# Reading an Antibody Interface, One Change at a Time

Start with one acidic residue: an aspartate in an exposed loop, followed directly by a glycine, an alanine and a valine. It offers a negative charge, and the glycine beside it has no side chain at all, leaving the backbone open. What would you place against a spot like that?

The target is the thiamine biosynthesis protein ThiS from Actinomycetes, a small sulfur carrier used in making vitamin B1. The binder is an antibody Fv, a heavy-chain and a light-chain variable domain. Every structure and every effect on binding described here is computed by a prediction model, not measured in a laboratory.

Target sequence: MMIVVNGDRTVLPDETTVAGVLGVLGLPGRGIAVAVDGAVVSRRDWHSPLLDGAEVEILTAVQGG

Starting binder sequence: VH: QVQLVQSGAEVKKPGSSVKVSCKASGGSFGGYYLSWVRQAPGQGLEWMGWILPAIGATNYAQKFQGRVIITADESSNTAYMELNSLKSEDTAVYYCAKLNPYDRDYDGRKHQVGSYIWGQGTMVTVSS VL: DIVLTQTPLSLPVSLGDQASISCRSSQSDDPVIAILRLHWYLQKPGQSPKLLIYKASNRASGVPDRFSGSGSGTDFTLKISRVEAEDLGVYFCSQRLKNYRLTFGAGTKLELK

Backbone model:
Amino acid sequence: MMIVVNGDRTVLPDETTVAGVLGVLGLPGRGIAVAVDGAVVSRRDWHSPLLDGAEVEILTAVQGG
Amino acid sequence: QVQLVQSGAEVKKPGSSVKVSCKASGGSFGGYYLSWVRQAPGQGLEWMGWILPAIGATNYAQKFQGRVIITADESSNTAYMELNSLKSEDTAVYYCAKLNPYDRDYDGRKHQVGSYIWGQGTMVTVSS
Amino acid sequence: DIVLTQTPLSLPVSLGDQASISCRSSQSDDPVIAILRLHWYLQKPGQSPKLLIYKASNRASGVPDRFSGSGSGTDFTLKISRVEAEDLGVYFCSQRLKNYRLTFGAGTKLELK
Repeated sequence: MMIVVNGDRTVLPDETTVAGVLGVLGLPGRGIAVAVDGAVVSRRDWHSPLLDGAEVEILTAVQGG
Repeated sequence: QVQLVQSGAEVKKPGSSVKVSCKASGGSFGGYYLSWVRQAPGQGLEWMGWILPAIGATNYAQKFQGRVIITADESSNTAYMELNSLKSEDTAVYYCAKLNPYDRDYDGRKHQVGSYIWGQGTMVTVSS
Repeated sequence: DIVLTQTPLSLPVSLGDQASISCRSSQSDDPVIAILRLHWYLQKPGQSPKLLIYKASNRASGVPDRFSGSGSGTDFTLKISRVEAEDLGVYFCSQRLKNYRLTFGAGTKLELK
């Protein structure tokens, strides 16, 4: 399936999850937040499969001023 | 469907600050991005920044960095935009806009849209 | 940041005319992503912007089929096949950038001759 991660297209296996995306990118779960299709996804939902074409934004925990 | 209701018009002196509110009615912000956009009289639209109300994360346009503070109060479903050190060129209508992920097509089916629902706007006039 | 350039800035028409409005992006990112993030709004005096076209070519709910959008890459067009009185106002293109930042074209005023 194709998803967009921080504005870049990425091809990943079908049923890849938010947690799976973080793992592929080598990112720790700590200190980040994730939004999918413009809505924050809580950590307990990071194991739900993403849909084809999902837009994933990975945010540092301390953003803005 | 959620509606965004903004606070009333304000008249301010140069050097002062303004704080505009934006309340989600008929629902909540739903974890979606909420942006602030302004429009000076006879001018185009200018993006100021966004907040993710669920987590308090913000992002500001470079032009407003250091003068704008965007906050949210989840308990009241209300977001705020505060603009400091006002000048006459800050005279504008200020809009809040919530990301609208879906809309219905011609036959009533939902489609992923990725556009915005807009508040009614708040006129802020800065004059001496 | 990306700049959207709209042309023309003013478009005088007679009712029944065709109208065409251009929006050009200063930067060509991924052309698929650019299409997904390009929207058109109509703003009437004293009102907030209302969505007309999303993802370059899709009409929003309730928008008549005389409105159409097209384009790819950096070049996008909004067309009105037969202008009606309720179509008068200012048309804006917008593009959602990386990190959900927004940019807008300067607007095109559709007005009677």

Residues are numbered sequentially along each chain. The aspartate is target Asp37, and the loop runs on through target Gly38, Ala39 and Val40. In the starting model, heavy-chain Gln112 hydrogen-bonds to Asp37, while light-chain Tyr100 reaches Gly38, Glu55 and Glu57. This starting design is the first reference; a variant replaces it only if it is predicted to bind better.

## Around target Asp37

How does a variant with heavy-chain asparagine 59 to arginine and glutamine 112 to arginine bind, compared with the reference? It is predicted to bind about as the reference does, so the reference stays. Arg59 finds no steady partner, as Asn59 found none. Arg112 swaps the hydrogen bond for a salt bridge with target Asp37, and its side chain also bonds to the backbone of Asp52 and rests against Gly53. The contacts don't explain why these additions bring no predicted gain.

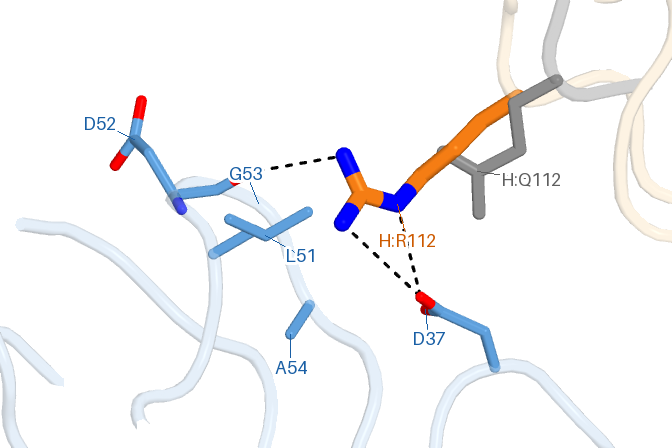
Heavy-chain glutamine 112 to arginine near target Asp37, Asp52 and Gly53, with the old side chain in gray, the new one in orange and the target in blue. Dashes in these pictures mark polar contacts in a single prediction; some don't hold up in repeat predictions, and the text doesn't count them.

Now pair heavy-chain glycine 114 to arginine with light-chain tyrosine 100 to phenylalanine: good idea or bad idea? A bad idea, by prediction; binding drops and the reference stays. Tyr100 had hydrogen-bonded to target Glu55 and to the backbone of Gly38. The model places neither new side chain with confidence. Phenylalanine has no hydroxyl to make those bonds, which may be part of the cost, though Arg114 changed too.

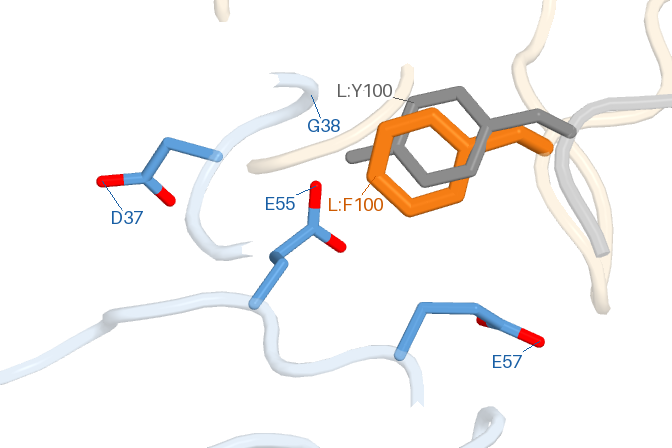
Light-chain tyrosine 100 to phenylalanine, with target Asp37, Gly38, Glu55 and Glu57.

## The first heavy-chain loop

Good or bad for binding: heavy-chain glycine 31 to isoleucine together with glutamine 112 to arginine? Good, the model says, and this variant becomes the reference. Residue 31 keeps its backbone-to-backbone hydrogen bond with target Val40, and the isoleucine side chain now covers that valine. Arg112 again forms a salt bridge with Asp37. Heavy-chain Ile55 also gains contact with target Ala33 and Leu59. Greasy Ile31 against greasy Val40 is a likely contributor, but the two changes came together.

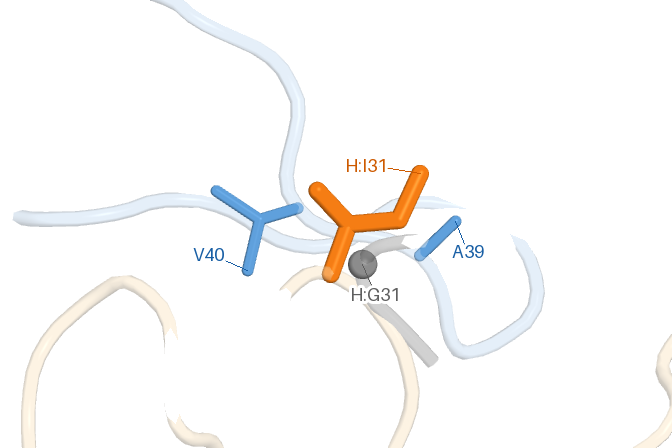
Heavy-chain glycine 31 to isoleucine, with target Ala39 and Val40.

If we swap in heavy-chain tyrosine 33 to phenylalanine and glycine 56 to asparagine, does the binder hold on any differently? Yes, it is predicted to lose some hold, and the reference stays. Yet Phe33 still sits against target Gly38 and adds Ala35, while Asn56 trades a faint touch on Val62 for fuller contact with Gln63. The listed contacts grow, so they don't account for the loss.

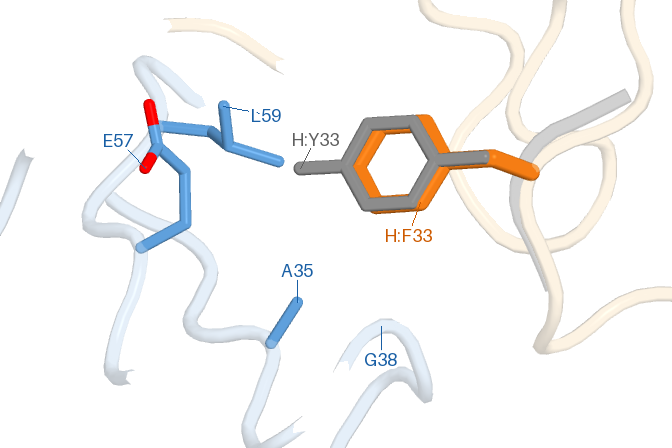
Heavy-chain tyrosine 33 to phenylalanine, with target Ala35, Gly38, Glu57 and Leu59.

## The third light-chain loop

Does the antibody attach better after light-chain asparagine 99 to glycine and tyrosine 100 to leucine? No, it is expected to attach far less well, and the reference stays. Gly99 grazes target Glu57 much as Asn99 did. Leu100 keeps contact with Glu57 but loses Gly38 and both hydrogen bonds, and heavy-chain Tyr102 comes away from Asp37. Leucine's lack of a polar group plausibly matters here.

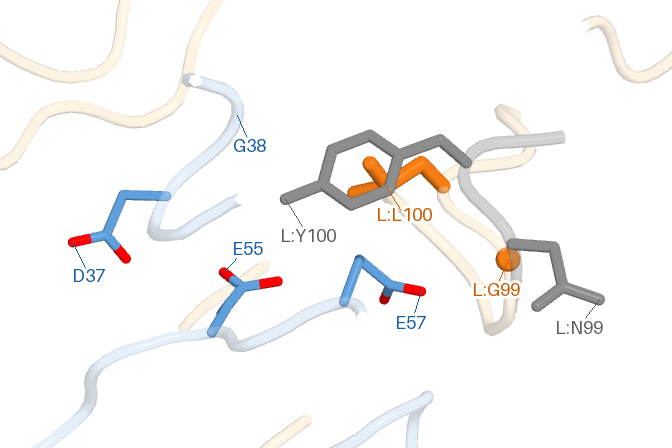
Light-chain tyrosine 100 to leucine and asparagine 99 to glycine, with target Asp37, Gly38, Glu55 and Glu57.

What is the likely effect of heavy-chain isoleucine 31 to valine with light-chain asparagine 99 to isoleucine? Likely a loss in predicted binding; the reference stays. Val31 keeps its backbone bond and its contact with target Val40, and adds Ala39. Ile99 gains a backbone hydrogen bond to Glu57 and contact with Leu59, which heavy-chain Trp50 now meets too. Against that, heavy-chain Ile55 loses Ala33 and Leu59. That lost greasy contact may offset the gains, but neither change can be singled out.

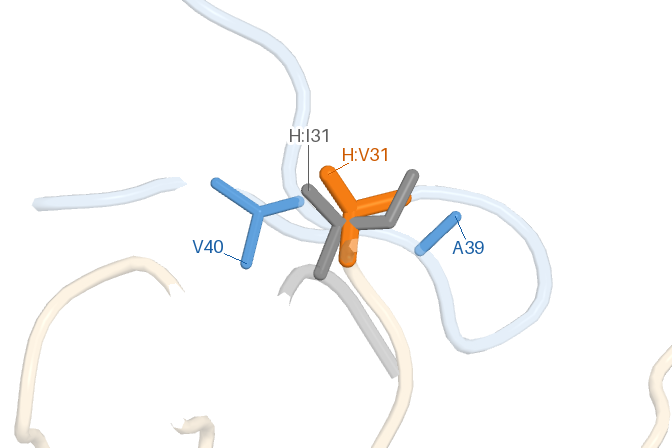
Heavy-chain isoleucine 31 to valine, with target Ala39 and Val40.

How does a variant with heavy-chain glycine 30 to serine, glycine 114 to arginine and light-chain asparagine 99 to alanine compare with the reference? It is predicted to bind more tightly, and it takes over as the reference. Ser30 touches nothing steadily, and Ala99 only brushes target Glu57, as before. Arg114, where glycine had no steady contact, forms a salt bridge with Asp37, lies along Glu55 and bonds through its side chain to the backbone of Gly53. A positive charge among acids is a reasonable explanation, even though Tyr102 gives up its contact with Asp37.

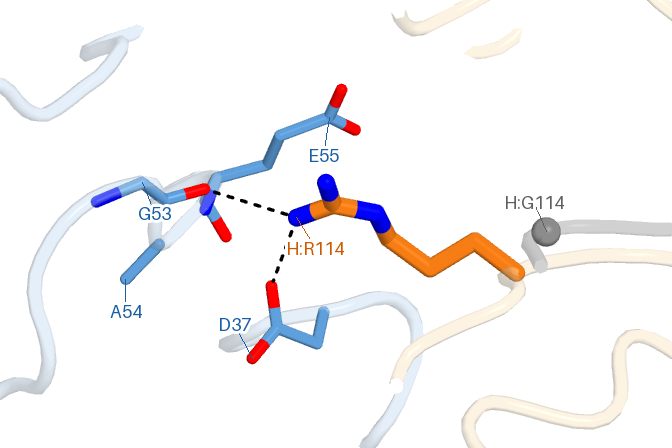
Heavy-chain glycine 114 to arginine, with target Asp37, Gly53, Ala54 and Glu55.

## Heavy-chain Tyr32 and its surroundings

Heavy-chain tyrosine 32 to proline, plus light-chain alanine 99 to lysine: good idea or bad? Bad, and by a wide margin in the prediction; the reference stays. Tyr32 had covered target Ala39, while Pro32 only skims Gly38. Ile31 loses Val40 and heavy-chain Pro101 loses Asp37, despite a new backbone-to-backbone bond from Tyr33 to Gly38 and contact between heavy-chain Ala54 and Val40. Lys99 adds no firm contact. Proline's smaller surface, with no aromatic ring, may be one reason.

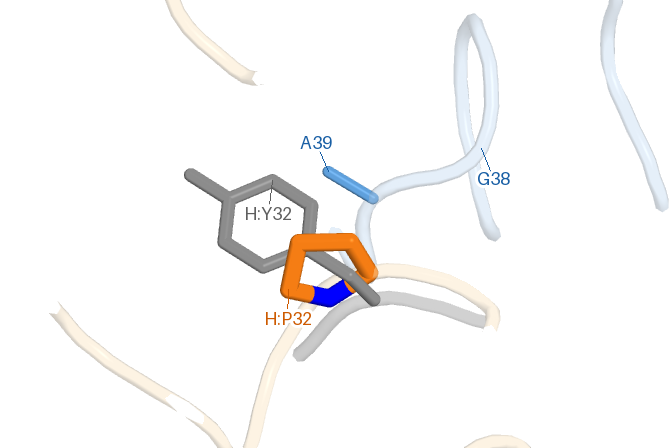
Heavy-chain tyrosine 32 to proline, with target Gly38 and Ala39.

Is it good or bad for binding to make heavy-chain tyrosine 32 to phenylalanine and isoleucine 55 to methionine? Bad: the model expects far weaker binding, and the reference stays. Phe32 still covers target Ala39, and Met55 keeps Ala33 and Leu59 while adding Val40. Nothing in these contacts explains so large a drop.

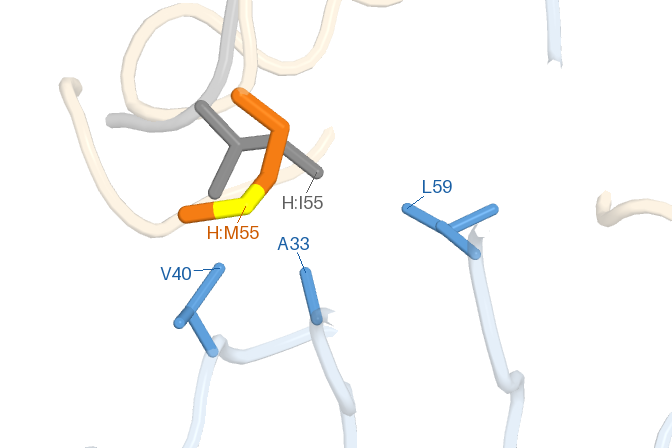
Heavy-chain isoleucine 55 to methionine, with target Ala33, Val40 and Leu59.

## Where both chains close on the target

If heavy-chain leucine 52 becomes phenylalanine and light-chain tyrosine 100 becomes tryptophan, does the grip change? Yes, the binder is predicted to lose much of its hold, and the reference stays. Leu52 had sat against target Val40, and Tyr100 had bonded to Glu55 and the Gly38 backbone. Neither replacement is placed reliably. Both are bulkier than what they replace, so crowding is possible.

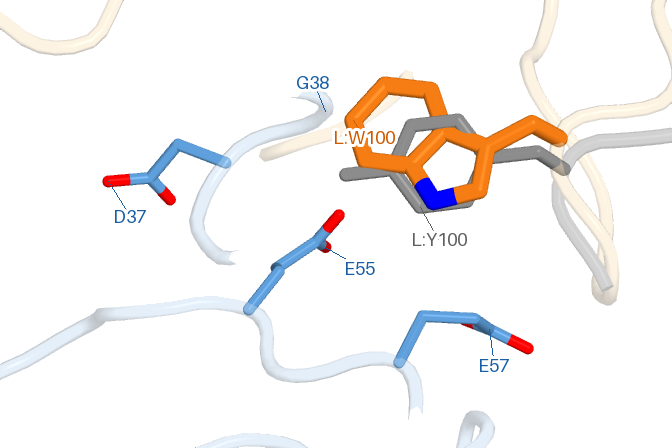
Light-chain tyrosine 100 to tryptophan, with target Asp37, Gly38, Glu55 and Glu57.

Three changes now: heavy-chain isoleucine 31 to phenylalanine, leucine 99 to glutamine, and light-chain lysine 98 to leucine. Does the binder attach better than before? No, far less well, according to the model, and the reference stays. Ile31 had met target Val40, Leu99 had met Gly38, and Lys98 had formed a salt bridge with Asp8. The new positions are too uncertain to interpret, but leucine certainly cannot replace lysine's charge.

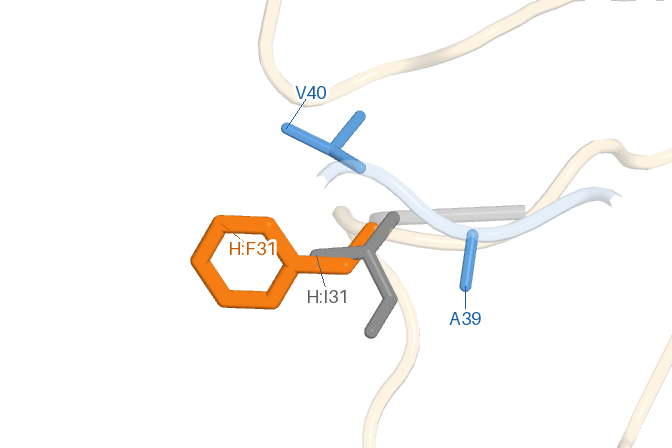
Heavy-chain isoleucine 31 to phenylalanine, with target Ala39 and Val40.

What should we expect from heavy-chain tyrosine 33 to leucine, tyrosine 102 to histidine, and light-chain arginine 96 to isoleucine? Likely a large loss in predicted binding; the reference stays. Leu33 keeps target Gly38 and gains a backbone-to-backbone bond there, but His102 has no steady contact, and Ile96 merely grazes Glu55, where Arg96 had a salt bridge. Contacts from Ile31, Ile55 and Pro101 also thin out. Losing the charge pair probably hurts, though its share is unknown.

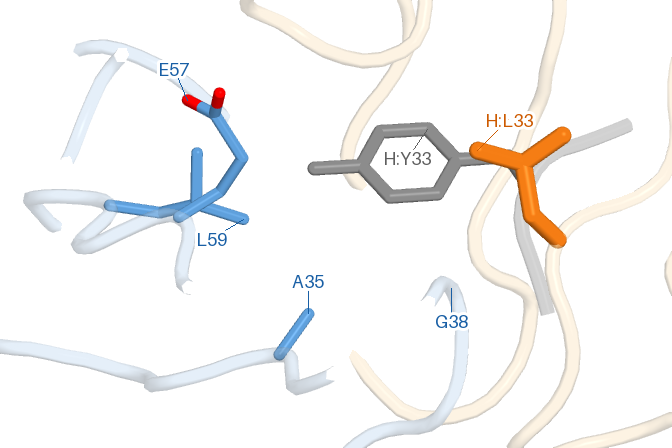
Heavy-chain tyrosine 33 to leucine, with target Ala35, Gly38, Glu57 and Leu59.

## Back to the acidic patch

How does the binder fare with heavy-chain tyrosine 33 to serine, tyrosine 102 to tryptophan and arginine 112 to isoleucine? It is predicted to bind far more weakly than the reference, which stays. Ser33 hydrogen-bonds to the backbone of target Gly38, and Trp102 covers Asp37, but Ile112 has no steady contact where Arg112 had its salt bridge. The whole binder also shifts on the target. An uncharged side chain facing Asp37 is a plausible part of the problem.

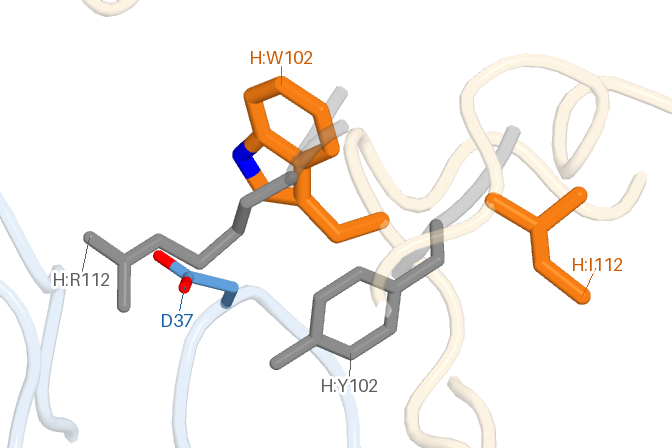
Heavy-chain arginine 112 to isoleucine and tyrosine 102 to tryptophan near target Asp37, with the old binder laid onto the new pose.

Would heavy-chain asparagine 59 to arginine with arginine 114 to phenylalanine be a good idea? Yes, by prediction: affinity rises, and this variant becomes the reference. Arg59 again has no steady contact. Phe114 gives up the salt bridge and the Gly53 bond but still lies against target Asp37 and Glu55, and Tyr102 regains Asp37. Arg112 still supplies a positive charge there, which may be why an aromatic ring is affordable at 114.

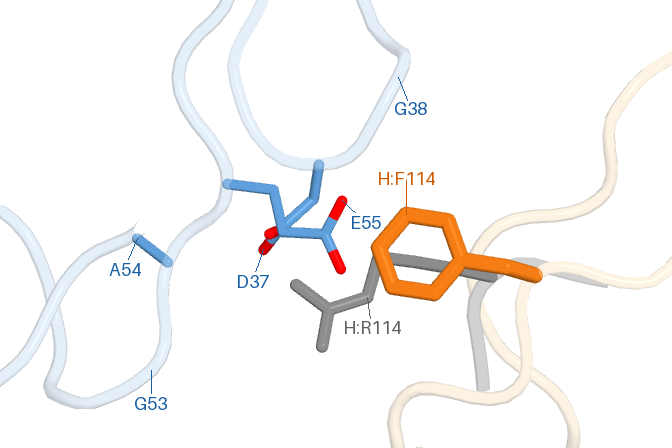
Heavy-chain arginine 114 to phenylalanine, with target Asp37, Gly38, Gly53, Ala54 and Glu55.

Good or bad: heavy-chain tyrosine 33 to phenylalanine with light-chain valine 32 to tyrosine? Bad, the model suggests, and the reference stays. Phe33 again touches target Ala35 and Gly38, and light-chain Tyr32 keeps Arg9 and adds Met2. Heavy-chain Ile55 loses Val40, which may contribute, but the cause remains unsettled.

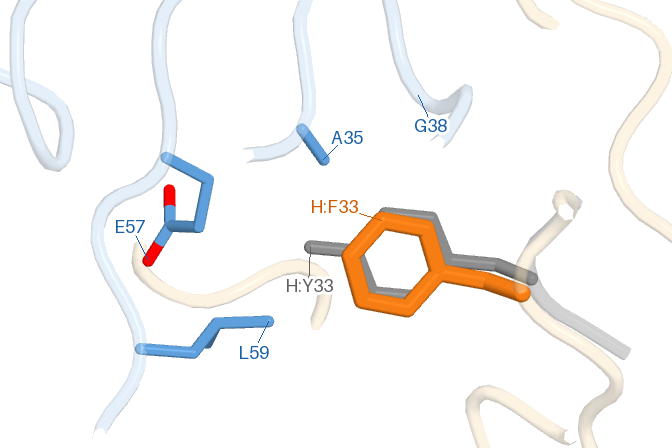
Heavy-chain tyrosine 33 to phenylalanine, with target Ala35, Gly38, Glu57 and Leu59.

## The whole interface

The best design overall is therefore the variant that brought in heavy-chain Arg59 and Phe114. It also carries heavy-chain Ser30, Ile31 and Arg112, and light-chain Ala99. It is predicted to bind far better than the starting design, with a confidently modelled interface.

Final binder sequence: VH: QVQLVQSGAEVKKPGSSVKVSCKASGGSFSIYYLSWVRQAPGQGLEWMGWILPAIGATRYAQKFQGRVIITADESSNTAYMELNSLKSEDTAVYYCAKLNPYDRDYDGRKHRVFSYIWGQGTMVTVSS VL: DIVLTQTPLSLPVSLGDQASISCRSSQSDDPVIAILRLHWYLQKPGQSPKLLIYKASNRASGVPDRFSGSGSGTDFTLKISRVEAEDLGVYFCSQRLKAYRLTFGAGTKLELK

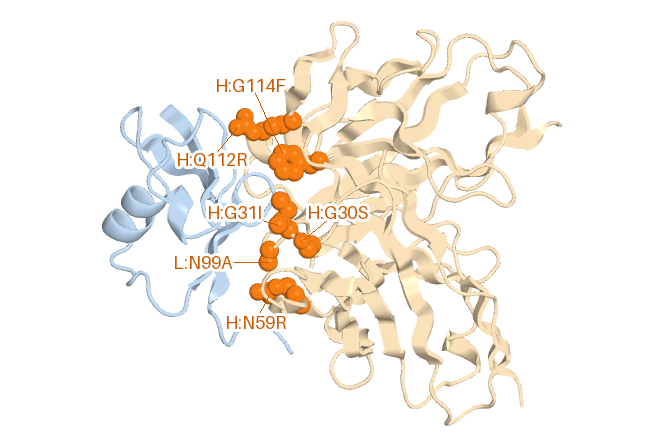
The final complex, with the target in pale blue, the binder in pale orange and the side chains that differ from the start as orange spheres.

What does this target want from a binder? The predictions favor positive charge opposite its acids: heavy-chain Arg112 at target Asp37, light-chain Arg96 at Glu55 and light-chain Lys98 at Asp8. Variants that replaced any of these with a greasy residue fared far worse, always alongside other changes.

They favor tyrosine at light-chain 100, where phenylalanine, leucine and tryptophan all came with losses, and at heavy-chain 32 and 33, where every substitution tried did too, for reasons the contacts leave partly open. Against target Val40, they favor mid-sized greasy side chains: isoleucine at heavy-chain 31 and 55, leucine at 52. At heavy-chain 114, arginine and then phenylalanine each arrived with a gain.

What to avoid, then, is stripping charge from the basic positions, removing the Tyr100 hydroxyl, or resizing the greasy residues facing Val40. Because every variant combined changes, treat these as leanings to test one at a time.